Editing a nanobody against a Bacillaceae helix-turn-helix protein

The target, a helix-turn-helix domain-containing protein from Bacillaceae, had this sequence: MSCKEEKLKQLGEKLKSLRKEKEVSLVEVGRSVDLSHNFLSEIERGKKEPSNNTLRLLSKYFDIDEDELFEIIDKVPLRAMELVEEHPELQKLLSQVKKKYGEDSNKINSVSQKIITMYQEFLDEED

The starting nanobody had this one: QVQLQESGGGLVQPGGSLRLSCAASGTISSTDLLGWYRQAPGKERELVASILGSTLPTYAESVEGRFTISRDNVKNTLYLQMNSLKPEDTAMYYCRDHNGKSWGQGTQVTVSS

In silico complex, binder last:
Amino acid sequence: MSCKEEKLKQLGEKLKSLRKEKEVSLVEVGRSVDLSHNFLSEIERGKKEPSNNTLRLLSKYFDIDEDELFEIIDKVPLRAMELVEEHPELQKLLSQVKKKYGEDSNKINSVSQKIITMYQEFLDEED
Amino acid sequence: QVQLQESGGGLVQPGGSLRLSCAASGTISSTDLLGWYRQAPGKERELVASILGSTLPTYAESVEGRFTISRDNVKNTLYLQMNSLKPEDTAMYYCRDHNGKSWGQGTQVTVSS
Repeated sequence: MSCKEEKLKQLGEKLKSLRKEKEVSLVEVGRSVDLSHNFLSEIERGKKEPSNNTLRLLSKYFDIDEDELFEIIDKVPLRAMELVEEHPELQKLLSQVKKKYGEDSNKINSVSQKIITMYQEFLDEED
Repeated sequence: QVQLQESGGGLVQPGGSLRLSCAASGTISSTDLLGWYRQAPGKERELVASILGSTLPTYAESVEGRFTISRDNVKNTLYLQMNSLKPEDTAMYYCRDHNGKSWGQGTQVTVSS
């Protein structure tokens, strides 16, 4: 079983667990997110990869952070993609970091740590 | 309001170890930026370690290699494993949820002969 197939099965198990906790059927979930119960069943069994929008709708239905679902299958979070697409200055910064350090994991980790630290400081100052 | 509660502090000899825990009264998003801070008497509060999600930790230079931050998303609990403790590590330790703007009450760590 490929790494991708294993991750899709983990996503399916997570979604099934959330559905069982909410005590709803696949039909009920399907009505709320406008998807067939057959398609949802295939997702729960790890046979289909849901689209980004499907993951977002399911996360809203189950009242969880959508990033949890993207993380399970190693997809770039939809929010991160949207932020980068909407902000050319971030696009240019990230492209430059990749161009300069893309082959150097230690440098990428160092840059990432500095970015996280600056964000921590920004969050703290908003108090 | 989600409340944070630290535990695991105490008195320990230099070279010893402690494990701090931070429990939440409610759900904290598994993707929140969480951290441990410390404040010694007369000093400003300083960052010790942070973790984004469950896998991307950062550490202050003074504790790197000795401290390990980790998170148990099932128990909704943040940990700080502190090894090779030094007198300079003596401080009140606080956990922080940066996204939820929550602080804990603190737990005292004292490293003394």

The site lay mainly along the target's helical stretch from Asn109 to Glu126 and ran on to Asp127, with a separate acidic patch around Asp65, Asp67 and Glu68. The nanobody's CDR1 reached both regions, CDR2 met the helix around target Gln113 to Gln120, and CDR3 and framework Tyr37 met its acidic end. Residues are numbered sequentially along each chain, with no antibody scheme.

All structures and binding outcomes here are predictions, with no affinity measurement behind them. Each mutant was made from, and compared with, the best design up to that point, called the template.

N99R, in CDR3, was predicted to bind worse than the starting design and was dropped. Asn99 had only grazed the target's Tyr119 and Leu123, and with arginine no reliable pose emerged. A long, charged side chain may fit poorly beside those residues, though no contacts could confirm this.

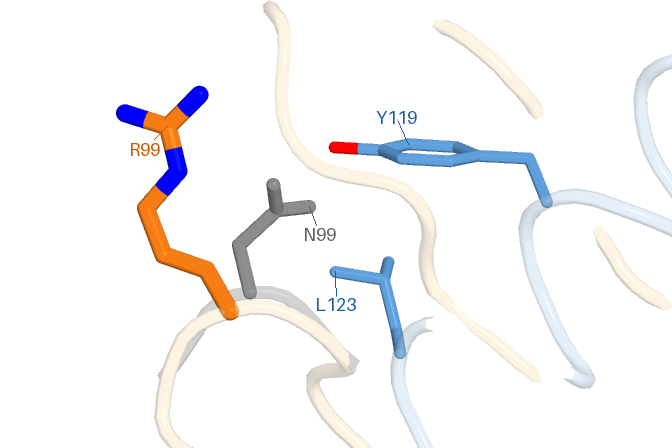
N99R laid onto the earlier pose near target Tyr119 and Leu123, with the old side chain gray, the new one orange and target residues blue. Only one of the repeated predictions is pictured each time, with dashes for its possible hydrogen bonds; the discussion ignores those that don't recur across predictions.

L33V, in CDR1, left predicted affinity about the same, so the template stayed. Leu33 had rested on the target's Ile116 and Gln120. The nanobody shifted, and valine lay against target Tyr119, Gln120 and Leu123, suggesting that a smaller hydrophobic residue could find comparable packing along the helix.

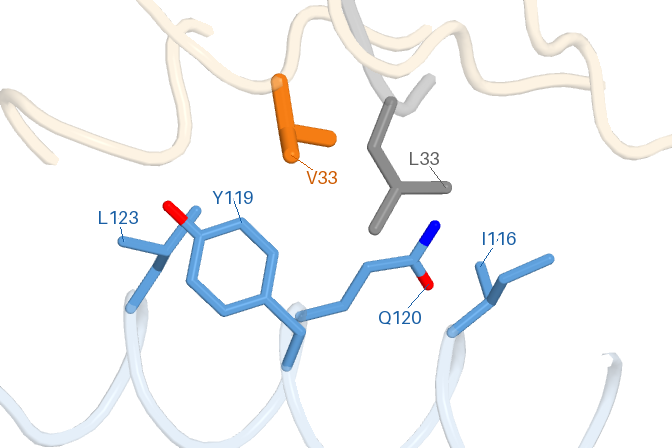
L33V with target Ile116, Tyr119, Gln120 and Leu123.

R96K, in CDR3, scored above the template in predicted binding and replaced it. Arg96 had formed salt bridges with the target's Asp124 and Asp127, whereas lysine kept the positive charge but scarcely reached Asp127. Meanwhile, binder Ser30 and Thr31 gained hydrogen bonds to target Glu71 and Asp67. Other contacts were lost, so the gain had no clear structural explanation.

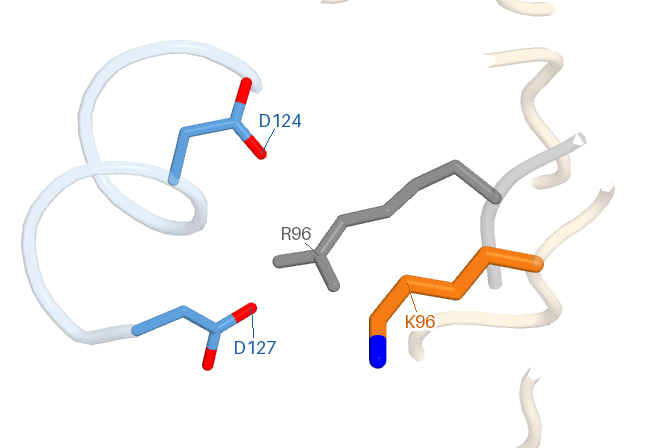
R96K with target Asp124 and Asp127.

T27W+H98L raised predicted affinity and was carried forward. In CDR1, Thr27 had just brushed the target's Glu68, while tryptophan spread across Asp65, Asp67 and Glu68. In CDR3, leucine gave up His98's hydrogen bond to target Gln120 but kept the packing on Gln120 and Leu123. Binder Lys96 also gained a salt bridge to target Asp124, and binder Asn99 a hydrogen bond to target Tyr119. A broad ring and a nonpolar neighbor for Leu123 could both have helped, but neither edit was tested alone.

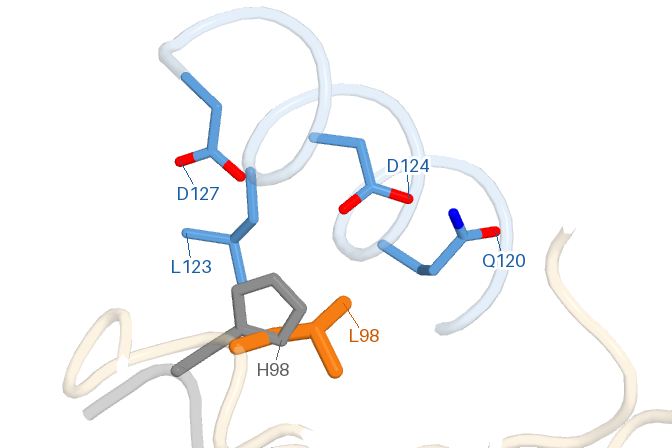
H98L with target Gln120, Leu123, Asp124 and Asp127.

D32N, in CDR1, was predicted to stabilize the complex, and this mutant became the template. Neither side chain touched the target consistently, so direct contacts did not explain the result. Asp32 had come near the target's Asp65 in an earlier model, and removing a negative charge may have eased repulsion from this acidic surface.

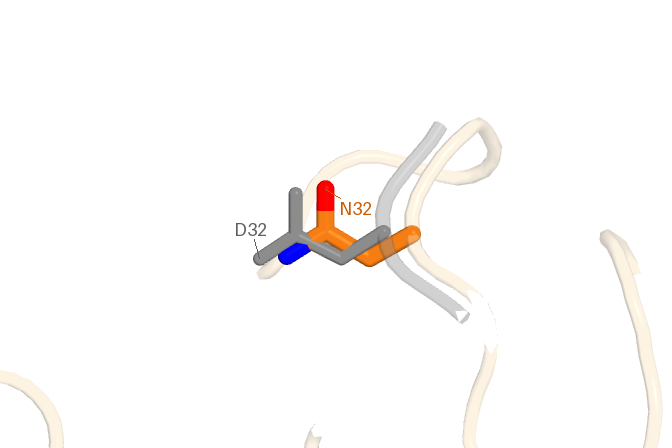
D32N, with no target residue close enough to be drawn.

S29Y+T58V was predicted to bind far worse and was discarded. Ser29 in CDR1 had made only glancing contact with the target's Asp67, as had Thr58 in CDR2 with target Gln113 and Thr117. The mutant could not be placed with confidence, leaving it unclear whether the added ring, the lost threonine hydroxyl or both were responsible.

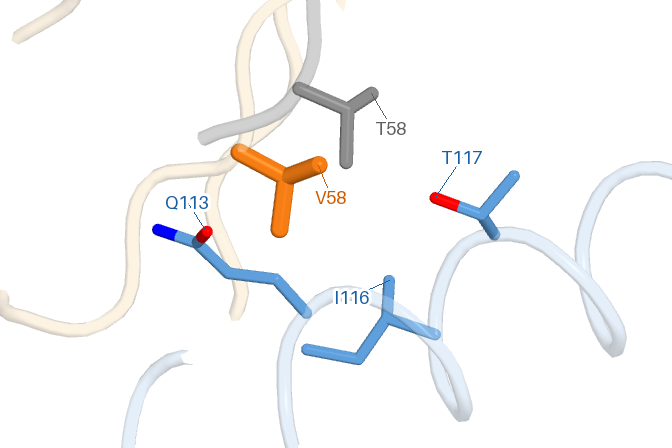
T58V with target Gln113, Ile116 and Thr117.

With L52S, in CDR2, predicted affinity was much lower, and leucine was retained. Leu52 had packed against the target's Ile116, but serine merely skimmed Gln113. The pose moved, binder Leu33 left target Gln120 and Leu123, and binder Tyr37 lost its hydrogen bond to target Asp124. Hydrophobic contact with Ile116 probably helped seat the whole nanobody.

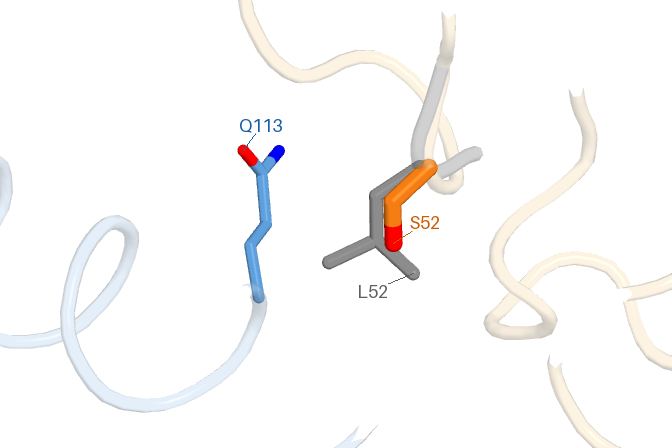
L52S near target Gln113, with the old binder laid onto the new pose.

L56Q, also in CDR2, scored below the template in predicted binding and was set aside. Leu56 had covered the target's Asn109 and Ile116, whereas glutamine hardly met anything beyond a slight touch on Gln113. The hydrogen bond from binder Pro57's backbone to target Gln113 also disappeared. A polar amide was presumably a poor partner for the isoleucine.

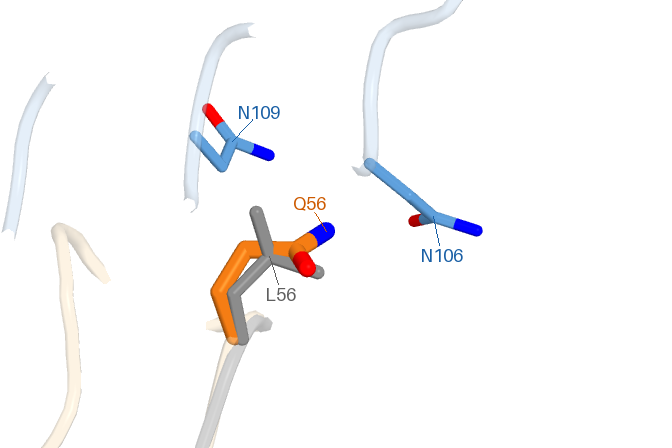
L56Q near target Asn106 and Asn109, with the old binder laid onto the new pose.

L33H+L52Y was predicted to destabilize the complex severely and was not kept. Both leucines had packed on the target's Ile116, and Leu33 also on Gln120 and Leu123. No trustworthy pose was found with the rings in their place. Their rigid shapes and polar groups may have suited this surface badly, but the effect could not be assigned to either.

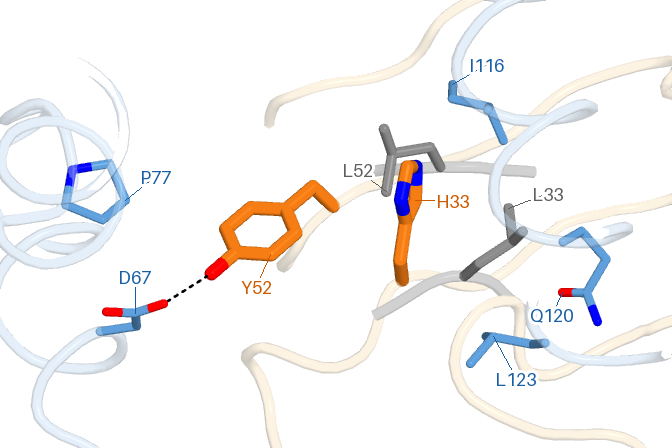
L33H+L52Y with target Asp67, Pro77, Ile116, Gln120 and Leu123.

For N99L, predicted binding was far worse, so the template stood. Leucine packed on the target's Tyr119 but could not make Asn99's hydrogen bond to it, and binder Lys96 lost its salt bridges to target Asp124 and Asp127. Taken with the arginine result, this suggested that the position favored a compact, neutral hydrogen-bonding group, perhaps one that also shaped CDR3.

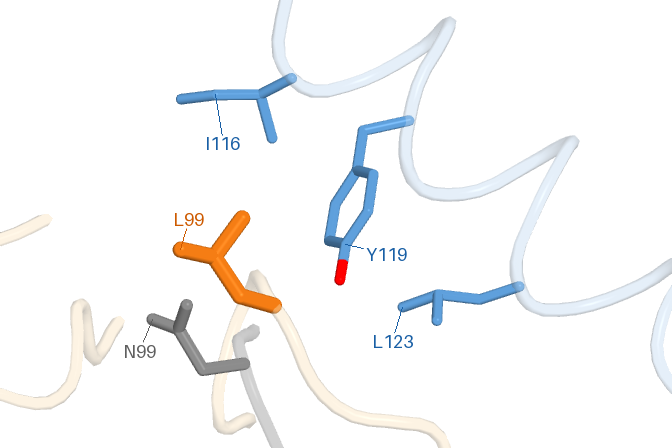
N99L near target Ile116, Tyr119 and Leu123, with the old binder laid onto the new pose.

L33Q lowered predicted affinity sharply and was rejected. Where leucine had packed on the target's Ile116, Gln120 and Leu123, glutamine only brushed the first two. Framework Tyr37 and Leu47 also lost their packing on target Asp124 and Gln120, respectively. Since valine had been tolerated, polarity was the likely problem.

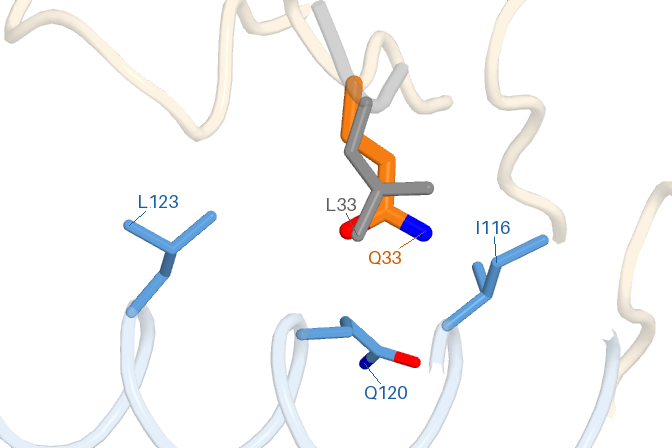
L33Q with target Ile116, Gln120 and Leu123.

S29F was predicted to bind worse and went no further. Phenylalanine packed on the target's Asp65, replacing serine's faint contact with Asp67, but binder Leu33 lost its hold on target Leu123. A bulky ring here may have disturbed CDR1 while offering little to a carboxylate, which would also fit the earlier mutant containing Tyr29.

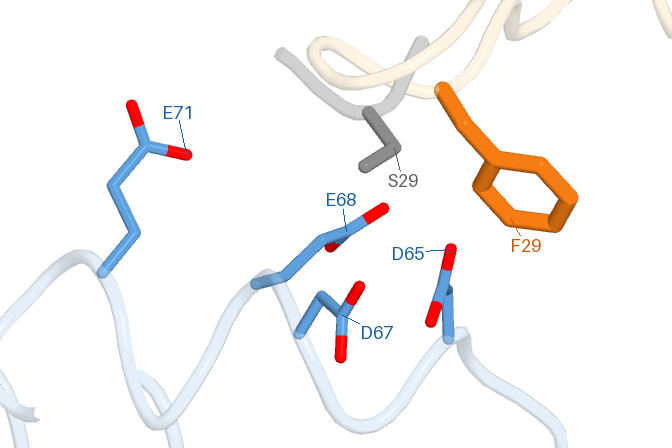
S29F with target Asp65, Asp67, Glu68 and Glu71.

L56F scored about level with the template in predicted binding, and Leu56 stayed. Phenylalanine kept the contact with the target's Ile116 and traded Asn109 for Ser112. Set beside the glutamine result, this implied that hydrophobic cover for Ile116 mattered more than exact shape here.

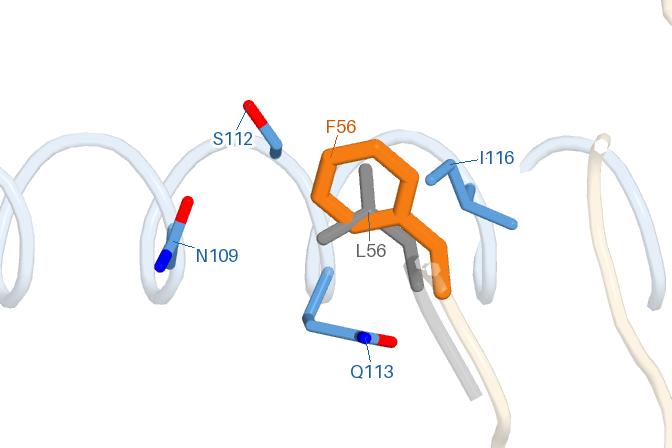
L56F with target Asn109, Ser112, Gln113 and Ile116.

L33R brought a large drop in predicted affinity and was discarded. No dependable pose remained to compare with leucine's packing on the target's Ile116, Gln120 and Leu123. Although the target was acidic nearby, a charge on this largely nonpolar patch would probably be costly to bury.

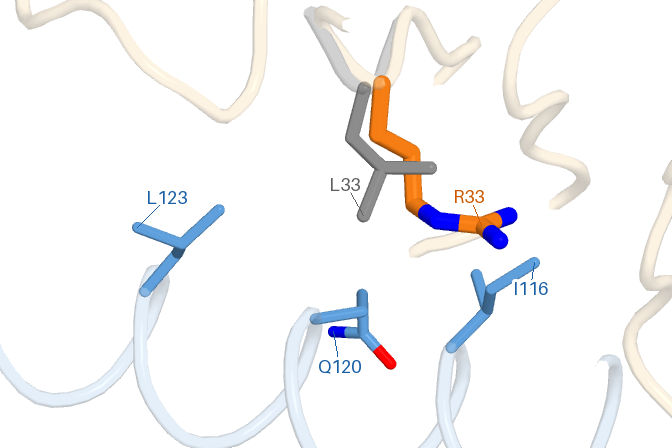
L33R laid onto the earlier pose near target Ile116, Gln120 and Leu123.

W27K+K101R was predicted to destabilize the complex, leaving the template in place. Trp27 had lain across the target's Asp65, Asp67 and Glu68 and hydrogen-bonded to Glu71, but lysine kept only the packing on Glu68. In CDR3, Lys101 had formed salt bridges with target Glu126 and Asp127 and a hydrogen bond to the backbone of target Leu123, while arginine barely reached the acids. Either edit could have been responsible, and positive charge alone did not secure these contacts.

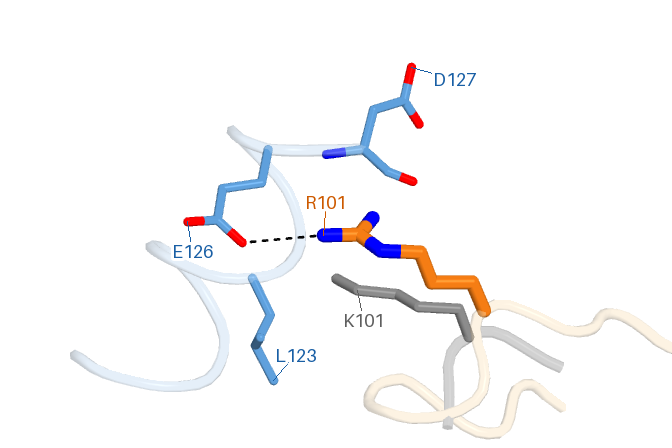
K101R with target Leu123, Glu126 and Asp127.

L33I made little difference to predicted affinity and was not adopted. Isoleucine packed on the target's Tyr119 and Gln120, in place of leucine's Ile116, Gln120 and Leu123. As with valine, a branched aliphatic side chain seemed sufficient even when its partners changed.

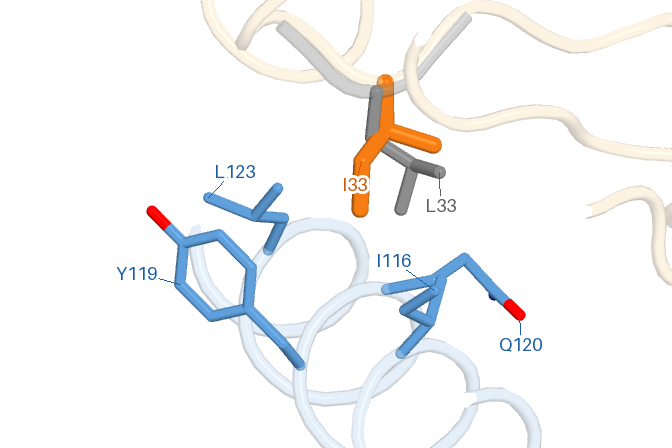
L33I with target Ile116, Tyr119, Gln120 and Leu123.

Predicted affinity was lower for K101G, so lysine remained. Glycine made no lasting contact, giving up the salt bridges to the target's Glu126 and Asp127 and the hydrogen bond to its Leu123 backbone. Binder Ser50 and Thr58 gained hydrogen bonds to target Gln120, but these apparently did not compensate for releasing the acidic end.

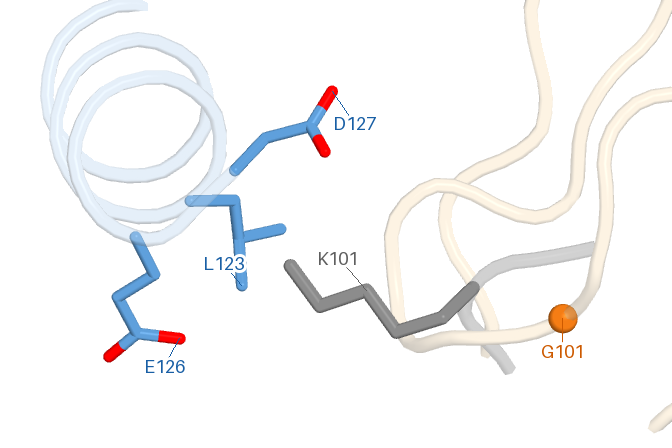
K101G with target Leu123, Glu126 and Asp127.

K96H+N99M scored far below the template in predicted binding and was dropped. Histidine, usually uncharged, lost Lys96's salt bridges to the target's Asp124 and Asp127. Methionine packed on target Tyr119 and Leu123 but lacked Asn99's hydrogen bond, echoing the leucine mutant. Both losses plausibly contributed, in unknown proportions.

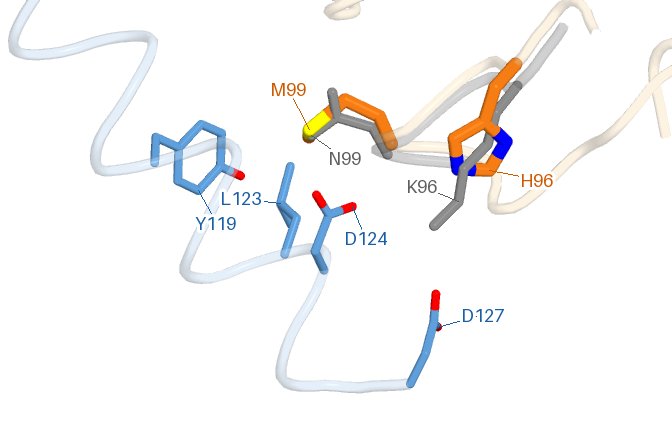
K96H+N99M with target Tyr119, Leu123, Asp124 and Asp127.

The best design overall carried T27W+D32N+R96K+H98L and was predicted to bind far better than the start, with a moderately confident modelled interface. Its sequence was: QVQLQESGGGLVQPGGSLRLSCAASGWISSTNLLGWYRQAPGKERELVASILGSTLPTYAESVEGRFTISRDNVKNTLYLQMNSLKPEDTAMYYCKDLNGKSWGQGTQVTVSS

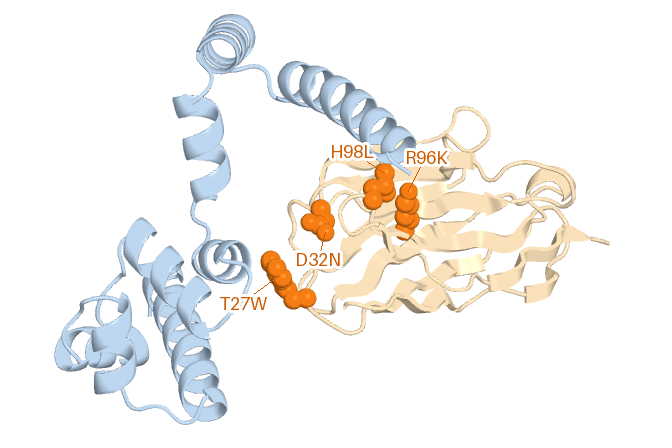
The whole final complex, with the target pale blue, the binder pale orange and side chains that differ from the start as orange spheres.

For this target, the predictions favored hydrophobic cover along the helix face formed by its Ile116, Gln120 and Leu123. That meant leucine, isoleucine or valine at binder position 33, leucine at 52, and leucine or phenylalanine at 56, with Leu98 alongside. At the acidic end, they favored binder Lys96 and Lys101 facing target Asp124, Glu126 and Asp127, supported by hydrogen bonds from binder Tyr37 to target Asp124 and from binder Asn99 to target Tyr119. Near the target's Asp65 patch, they favored a small residue at binder position 29, neutral asparagine at 32, and tryptophan at 27, though its benefit was never separated from that of Leu98. They disfavored polar or charged replacements for the leucines at 33, 52 and 56, an aromatic ring at 29, arginine or hydrophobic residues at 99, and giving up the CDR3 lysines.